# Substitutions in a minibinder against a DUF5666 domain-containing protein

The target was a DUF5666 domain-containing protein from Thermodesulfobacteriota.

Target sequence: MTGLFFLAALCALCPGGRPAWASGDDIRPIRTGVSVSGVVQDDYTEGLLLAADDGTVYLVITPEEVTLEEEEAFHSKNRGTRVTFMGDVYQDEEGSLSLFVKSLP

Starting binder sequence: SLEELFGPLIPMLVKILHRILRKMGYSPGEIREIVREIVEAVRENPGLMRDAVEWVRREAPESVLVKRFVRFYKAYEEAQ

Backbone model:
């Protein structure tokens, strides 16, 4: 009961129309099915960060099935250590990289 | 399919909601139930994703995760 009413009550504005233009771009990963190895960062303020060997920093996005408590336990156990993730890499318009993984290793 | 339509959006929304609701003082069990219901509602009615985006933008405008989520949503919306 609370979730549907929560969303409706807190966001009770009718959105304006959406723009009808076609950009030419679909949201697509720039790499799929890759292994990325690096050091799990101590900073967890915005989530799980992986600093790869080439200096690239990925924001690791765990699937919805992984609870925040599980992600925090993973971070606490692995911060400062080298870990390998498997997943898909996305890049936004500002060039920031996100690594969407299917599970915690 | 719905997963193709919301591929990266759902996992990001879930992580954002957990963080916001914890800051608001909800317990872990409450958060999991609220998030589950929000995700179910958005999957049943994709138009609610816009409302969710507007809400998280207001609640945590300085969050790097929220800023990335909004960019993914704008790209998705433009592709529709």
């Amino acid at each position: 009961m609370t979730g549907l009413f929560f969303l409706a009550a807190l966001c009770a504005l009718c959105p304006g129309g959406r723009p009808a233009w076609a950009s030419g771009d679909d949201i697509r990963p720039i790499r799929t099915g890759v292994s990325v190895s690096g050091v799990v960062q101590d900073d967890y303020t915005e989530g799980l960060l992986l600093a790869a060997d080439d200096g690239t920093v990925y924001l690791v996005i765990t699937p919805e099935e992984v609870t925040l408590e599980e992600e925090e336990a993973f971070h606490s156990k692995n911060r400062g250590t080298r870990v390998t993730f498997m997943g898909d890499v996305y890049q936004d318009e500002e060039g920031s990289l996100s690594l969407f993984v299917k599970s915690l290793p | 399919s719905l997963e193709e339509l919301f591929g990266p959006l759902i996992p990001m929304l879930v992580k954002i909601l957990h963080r916001i609701l914890r800051k608001m003082g909800y317990s872990p069990g409450e958060i999991r139930e609220i998030v589950r219901e929000i995700v179910e509602a958005v999957r049943e009615n994709p138009g609610l994703m816009r409302d969710a985006v507007e809400w998280v933008r207001r609640e945590a405008p300085e969050s790097v995760l929220v800023k990335r989520f909004v960019r993914f949503y704008k790209a998705y919306e433009e592709a529709q």

All structures and binding outcomes described here were predicted by computation, and none was measured in an assay.

## Polar contacts with the target's strands and loops

In round 1, R68->Y in binder helix 4 ranked far worse than the starting design, which remained the parent. The arginine had rested against target L59 and hydrogen-bonded to S98 and the backbone of L97. The variant could not be placed reliably, perhaps because a rigid ring could not reproduce those bonds.

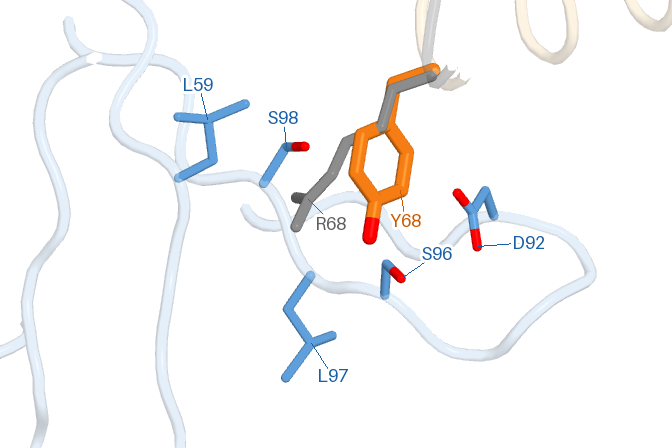
R68->Y on the parent's pose near target L59, L97 and S98, with the old side chain gray, the new one orange and target residues blue. Throughout, dashed lines are the polar contacts of just the one model drawn; the discussion ignores those that don't recur across predictions.

Round 2 made K15->V + L21->W in helix 1, and computed binding fell steeply. Binder K15 had hydrogen-bonded to target T62 and the backbone of P63 and V66, whereas binder L21 had no lasting contact. No convincing complex emerged. Valine's nonpolar side chain was a plausible cause, although the tryptophan may have contributed.

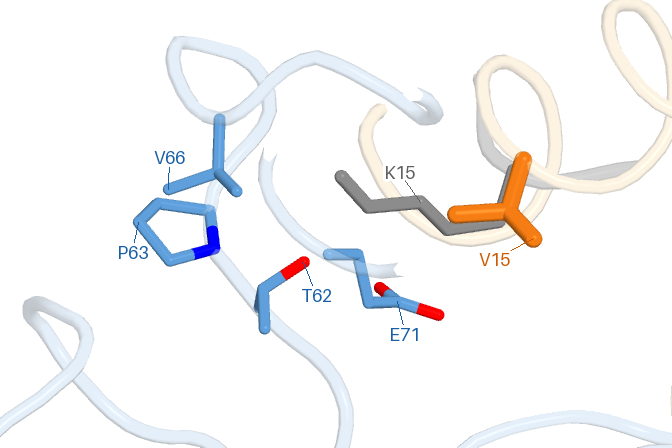
K15->V on the parent's pose, beside target T62, P63, V66 and E71.

With R22->Y + R71->Y, in helices 1 and 4, round 3 gave much weaker predicted binding. Binder R22 had touched target L68 and formed a salt bridge with E72, while binder R71 had paired with target D92 and E94. The binder moved, leaving Y22 without a steady partner and Y71 against target D92 and E93. Neutral rings apparently suited these acidic patches poorly.

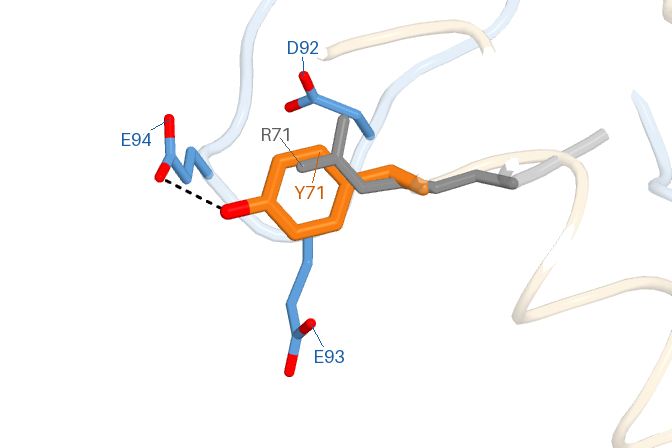
R71->Y with target D92, E93 and E94.

Round 4 combined K15->Y in helix 1 with R43->L in helix 2 and ranked far worse. It removed both the lysine that bonded to the target's T62 loop and the arginine that paired with target E64. The resulting pose was uncertain, and either loss could have been responsible.

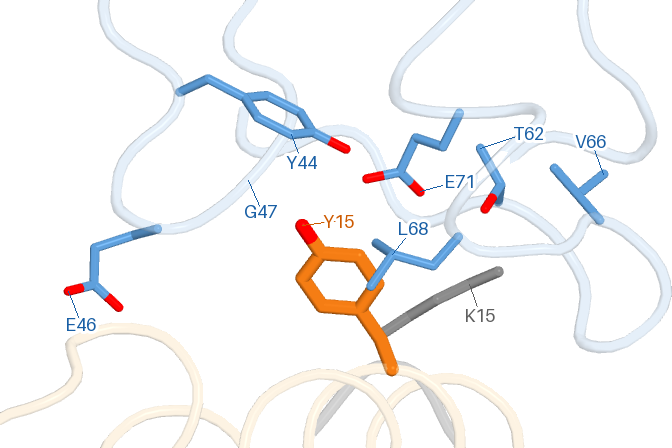
K15->Y on the parent's pose, among target Y44, T62, V66 and E71.

R68->E, in round 5, made the design far less likely to bind, by the model. No dependable pose was found. Glutamate is shorter than arginine and cannot donate a hydrogen bond to the backbone of target L97, which may explain the result.

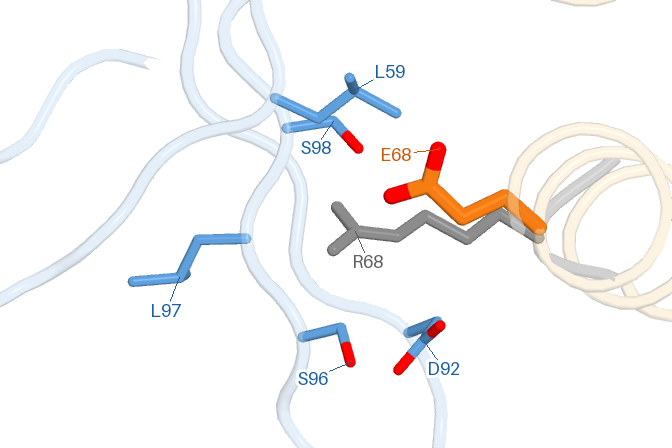
R68->E on the parent's pose, near target L59, D92, L97 and S98.

Round 6 introduced R19->Y + Y73->K, in helices 1 and 4, and computed binding dropped sharply. Binder R19 had bonded to the backbone of target T45, while binder Y73 had no regular partner on the target. The variant's placement was doubtful, possibly through loss of that bond or disturbance of the binder's own fold.

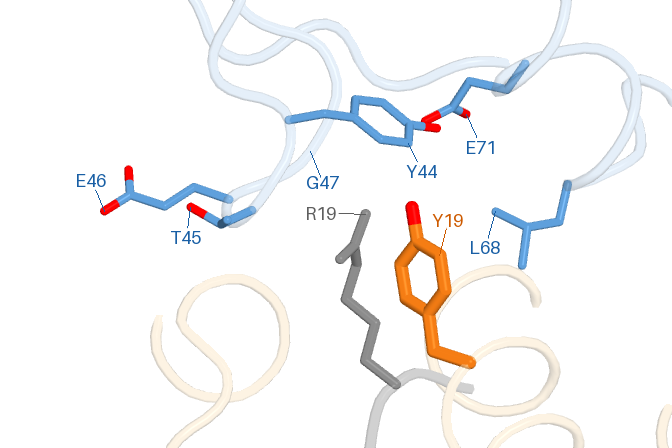
R19->Y beside target Y44, T45, E46 and E71.

The round 7 variant, R50->G in helix 3 + R68->I, was expected to be a far weaker binder. Binder R50 had made no steady target contact, but isoleucine removed the hydrogen-bonding group at position 68, and the binding mode became unclear. Glycine may also have loosened its helix.

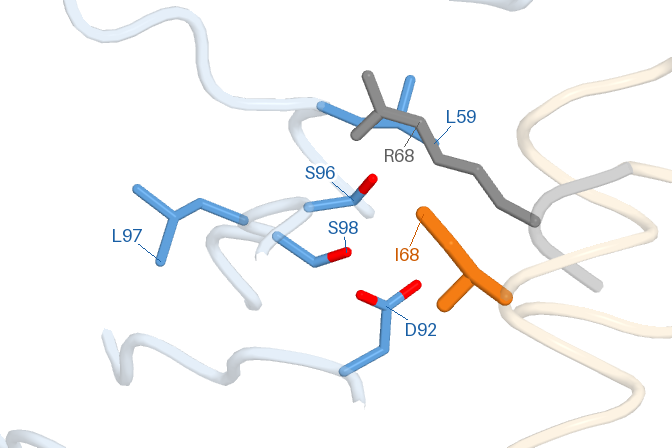
R68->I with target L59, L97 and S98.

In round 8, R68->P ranked far below the parent. No reliable complex was predicted. Proline could not replace the bonds to target L97 and S98, and it probably also strained helix 4.

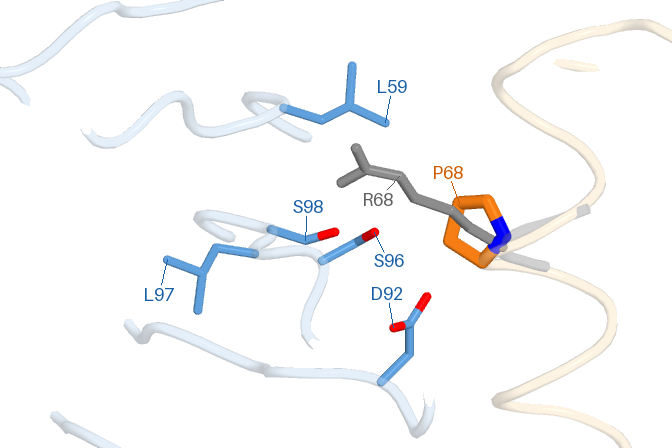
R68->P on the parent's pose, facing target L59, L97 and S98.

## Packing around the target's hydrophobic side chains

Round 9 placed I10->F + R22->Q in helix 1, and predicted binding was weaker. Position 10 only grazed target E64 before and after. Glutamine kept just a faint contact with target L68 and E72, so the loss of arginine's packing and salt bridge was the likelier cause.

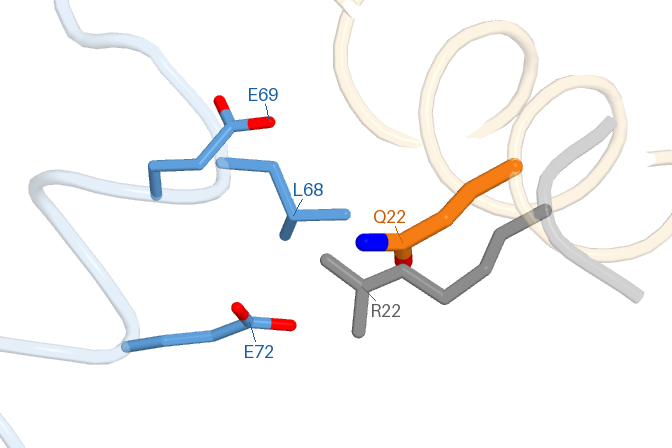
R22->Q beside target L68, E69 and E72.

R22->Y + L65->Y, in helices 1 and 4, ranked worse in round 10. Binder Y65 lay more fully against target L59 and I61 than leucine had, but binder Y22 held no steady contact. The pose shifted, breaking the bonds from binder R19 to target T45 and from binder R68 to target S98. The added packing seemingly could not offset these losses.

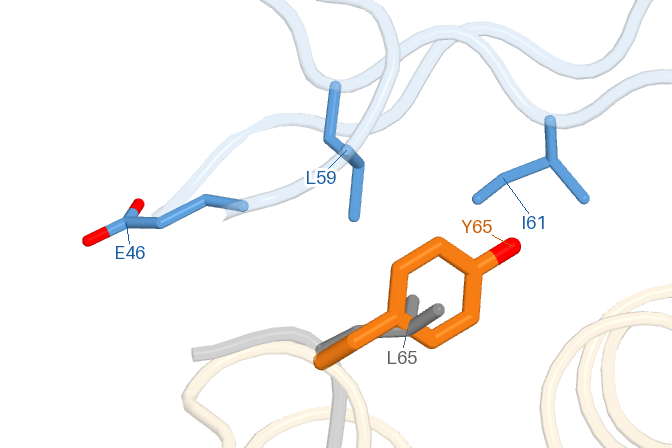
L65->Y with target E46, L59 and I61.

Round 11 tested F72->L in helix 4, and computed binding went down. Phenylalanine had nestled among target I27, Y90 and F100, whereas leucine, in a shifted pose, merely brushed D26, I27 and F100. This hydrophobic patch appeared to need the larger aromatic side chain.

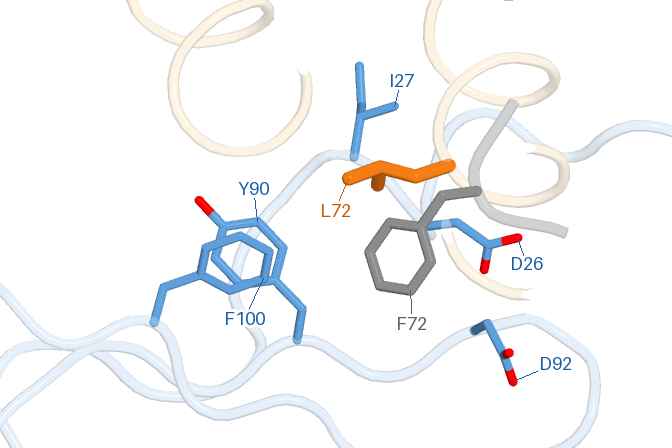
F72->L among target D26, I27, Y90 and F100.

## Helix 1 along the target's T62 loop

In round 12, P11->R in helix 1 ranked better and became the parent. Proline had scarcely reached the target, but arginine lay along target I61 through E64 and F100 and hydrogen-bonded to the backbone of T62 and V101. As the pose adjusted, binder R19 exchanged its bond to target T45 for one to Y44 and met L68, while binder N45 reached target C14. Arginine's reach to exposed backbone probably helped, and removing proline may also have steadied the helix.

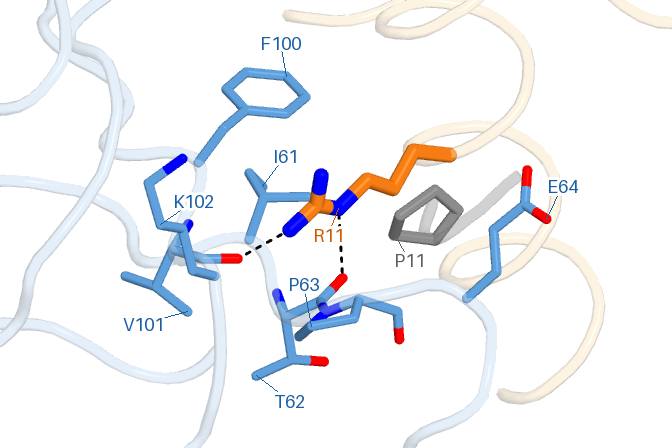
P11->R with target I61, T62, E64, F100 and V101.

Round 13 added G7->E + H18->R in helix 1, and computed binding went up, so both were carried forward. Position 7 had no steady contact in either form. Histidine had leaned on target L68, whereas arginine bonded to the backbone of target E64 and V66. The binder shifted, bringing A75 onto target I27, while binder L9, R11 and I38 lost their I27 contact, T62 bond and L7 contact, respectively. The new backbone bonds offered the likeliest explanation, though neither substitution was tested alone.

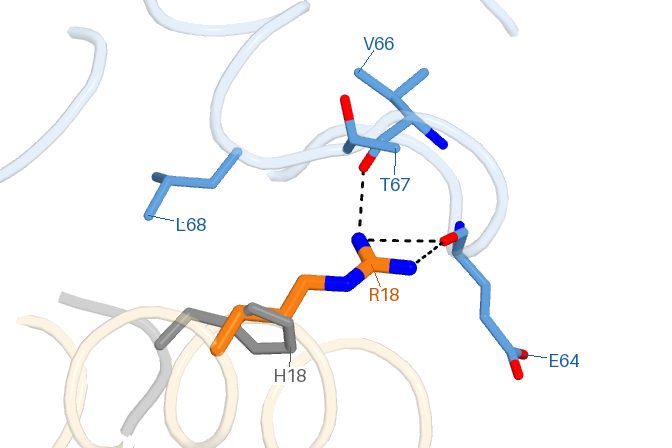
H18->R beside target E64, V66, T67 and L68.

## The surface around target F100 and its acidic rim

E37->V + Y73->R, in helices 2 and 4, ranked far worse in round 14. Binder E37 had only skimmed target L4, and neither new residue engaged the target steadily. In the altered pose, binder R68 lost its bond to target S98 and binder F72 left target F100. Binder I38, K74 and Y76 gained contacts with target L7, E93 and I27, respectively, evidently without compensating. The harm seemed indirect, since contacts at the substituted positions did not explain it.

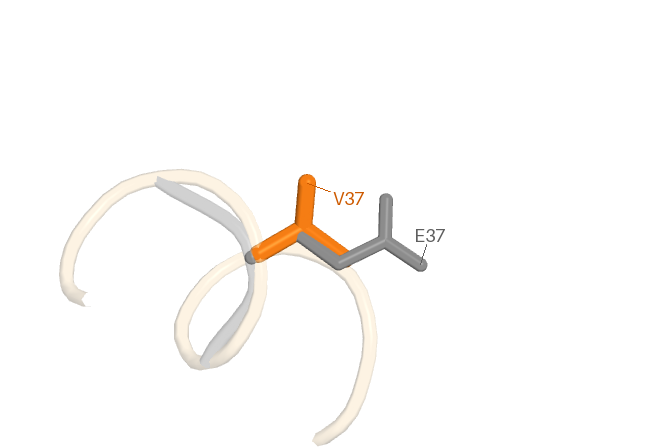
E37->V with the parent laid onto the new pose and no target residue near enough to draw.

Round 15 made M12->K + R71->W, in helices 1 and 4, and predicted binding was far weaker. Methionine had covered target F100, and arginine had formed salt bridges with target D92 and E94. The variant had no well-defined pose, perhaps because it put a charge on a hydrophobic surface while removing one from an acidic loop.

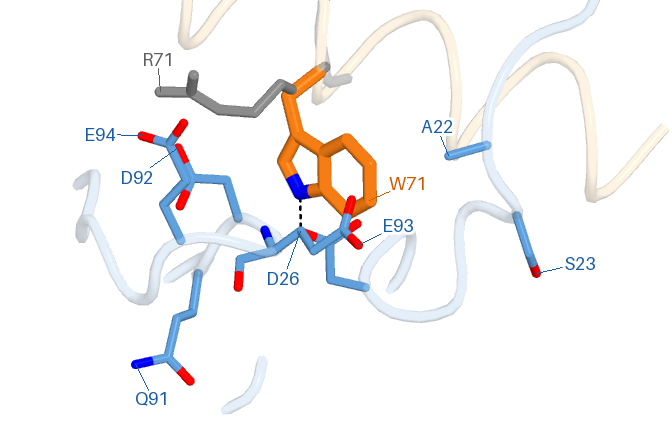
R71->W near target D26, D92, E93 and E94.

With R68->D + F72->I in helix 4, the round 16 design was much less likely to bind, by the model. Its position on the target was unresolved. Aspartate presumably could not keep arginine's bonds to target L97 and S98, nor isoleucine fill the ring's place among target I27, Y90 and F100.

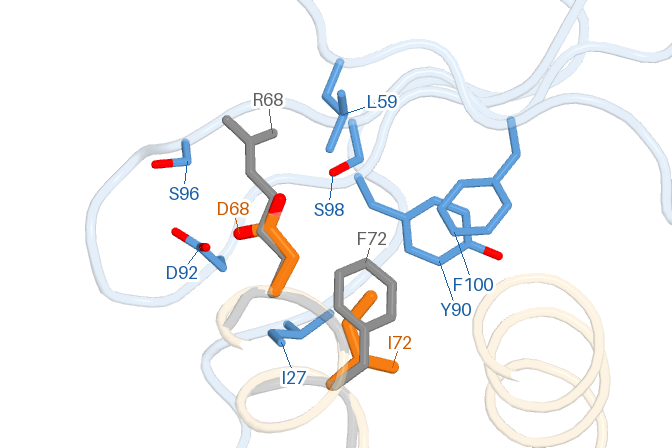
R68->D + F72->I on the parent's pose, with target I27, L59, Y90, S98 and F100.

## The target strand from L59 to I61 and its neighbors

Round 17 brought A8 and Q15 into helix 1 through P8->A + K15->Q, and predicted binding was stronger, making this the parent. Alanine kept proline's contact with target F100. Glutamine gave up lysine's bonds to the backbone of target P63 and V66, but bonded to T62 and E71 and lay against I61. With the accompanying shift, binder R11 traded packing on target I61 and T62 for a renewed T62 backbone bond, binder R18 reached target L68, and binder I10 replaced V14 against target E64. Position 15 thus seemed to need a flexible polar side chain, not necessarily a charged one, although the gain could have come from removing proline.

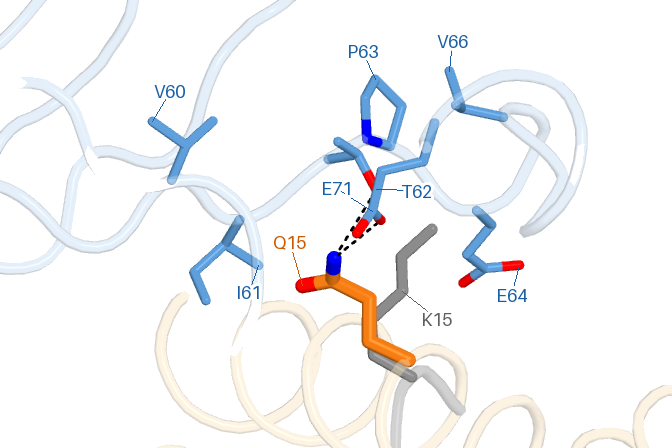
K15->Q among target I61, T62, P63, V66 and E71.

In round 18, R11->N + A52->M, in helices 1 and 3, ranked worse. Arginine had bonded to the backbone of target I61, T62 and V101 and touched F100, whereas asparagine made only glancing contacts, probably being too short. Position 52 lost a marginal contact with target L10. Binder Q15 gained a bond to the target T62 backbone but left I61, and binder I10 left target E64.

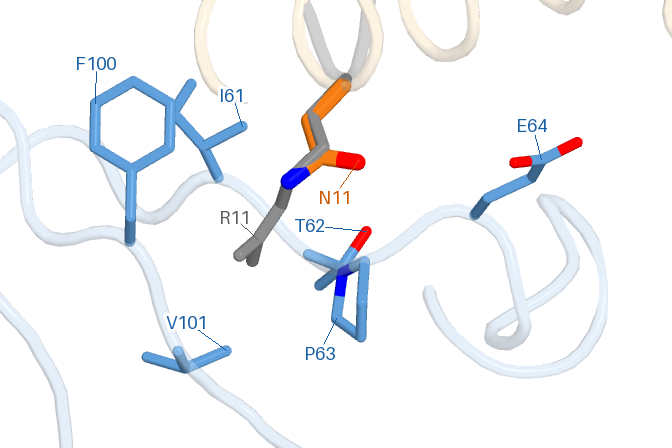
R11->N with target I61, T62, F100 and V101.

Round 19 paired L5->K in helix 1 with R68->V, and computed binding fell markedly. Position 5 stayed at the fringe of target I27. Valine lost arginine's packing and hydrogen bonds and hardly reached target D92 and S98, the probable cause given the single substitutions at this position. Binder Q15 also lost its bond to target T62, while binder I34 and D51 gained contacts with target G3 and C14.

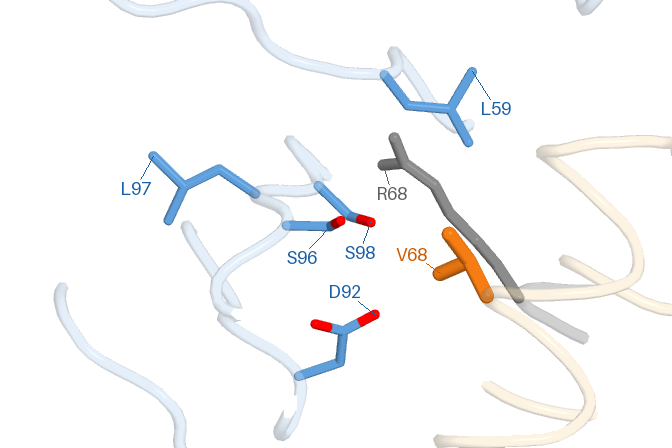
R68->V beside target L59, D92, L97 and S98.

## The interface as a whole

The best design was that of round 17, which carried G7->E + P8->A + P11->R + K15->Q + H18->R. It ranked far better than the start, and its interface was predicted with confidence.

Final binder sequence: SLEELFEALIRMLVQILRRILRKMGYSPGEIREIVREIVEAVRENPGLMRDAVEWVRREAPESVLVKRFVRFYKAYEEAQ

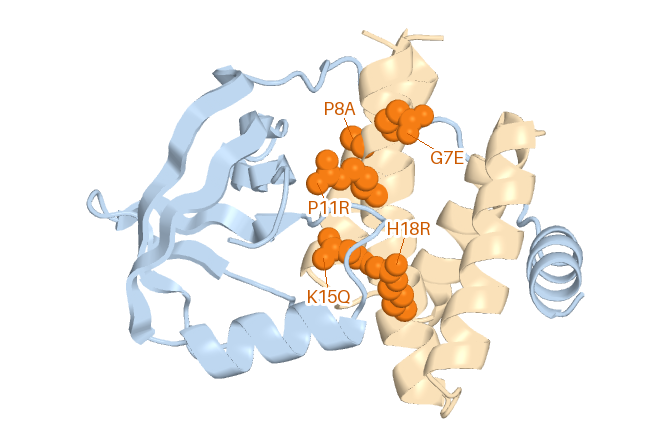
The final complex, with the target pale blue, the binder pale orange and side chains that differ from the start as orange spheres.

The predictions favored long hydrogen-bond donors on binder helix 1: arginine at 11 and 18 to reach the target backbone around I61 to V66 and at V101, and a flexible polar residue such as glutamine at 15. On helix 4, they favored arginine at 68 against target L59, L97 and S98, and phenylalanine at 72 on the I27, Y90 and F100 patch. Paired substitutions also suggested keeping a hydrophobic residue at binder position 12 and arginines at 22, 43 and 71, opposite the target's acidic residues. Binder E7 lay near the like charge of target E64 and had no demonstrated benefit of its own.

By these predictions, a design should avoid replacing binder R68, shrinking F72, or exchanging the charged and hydrogen-bonding side chains of the interface for aromatic or aliphatic ones.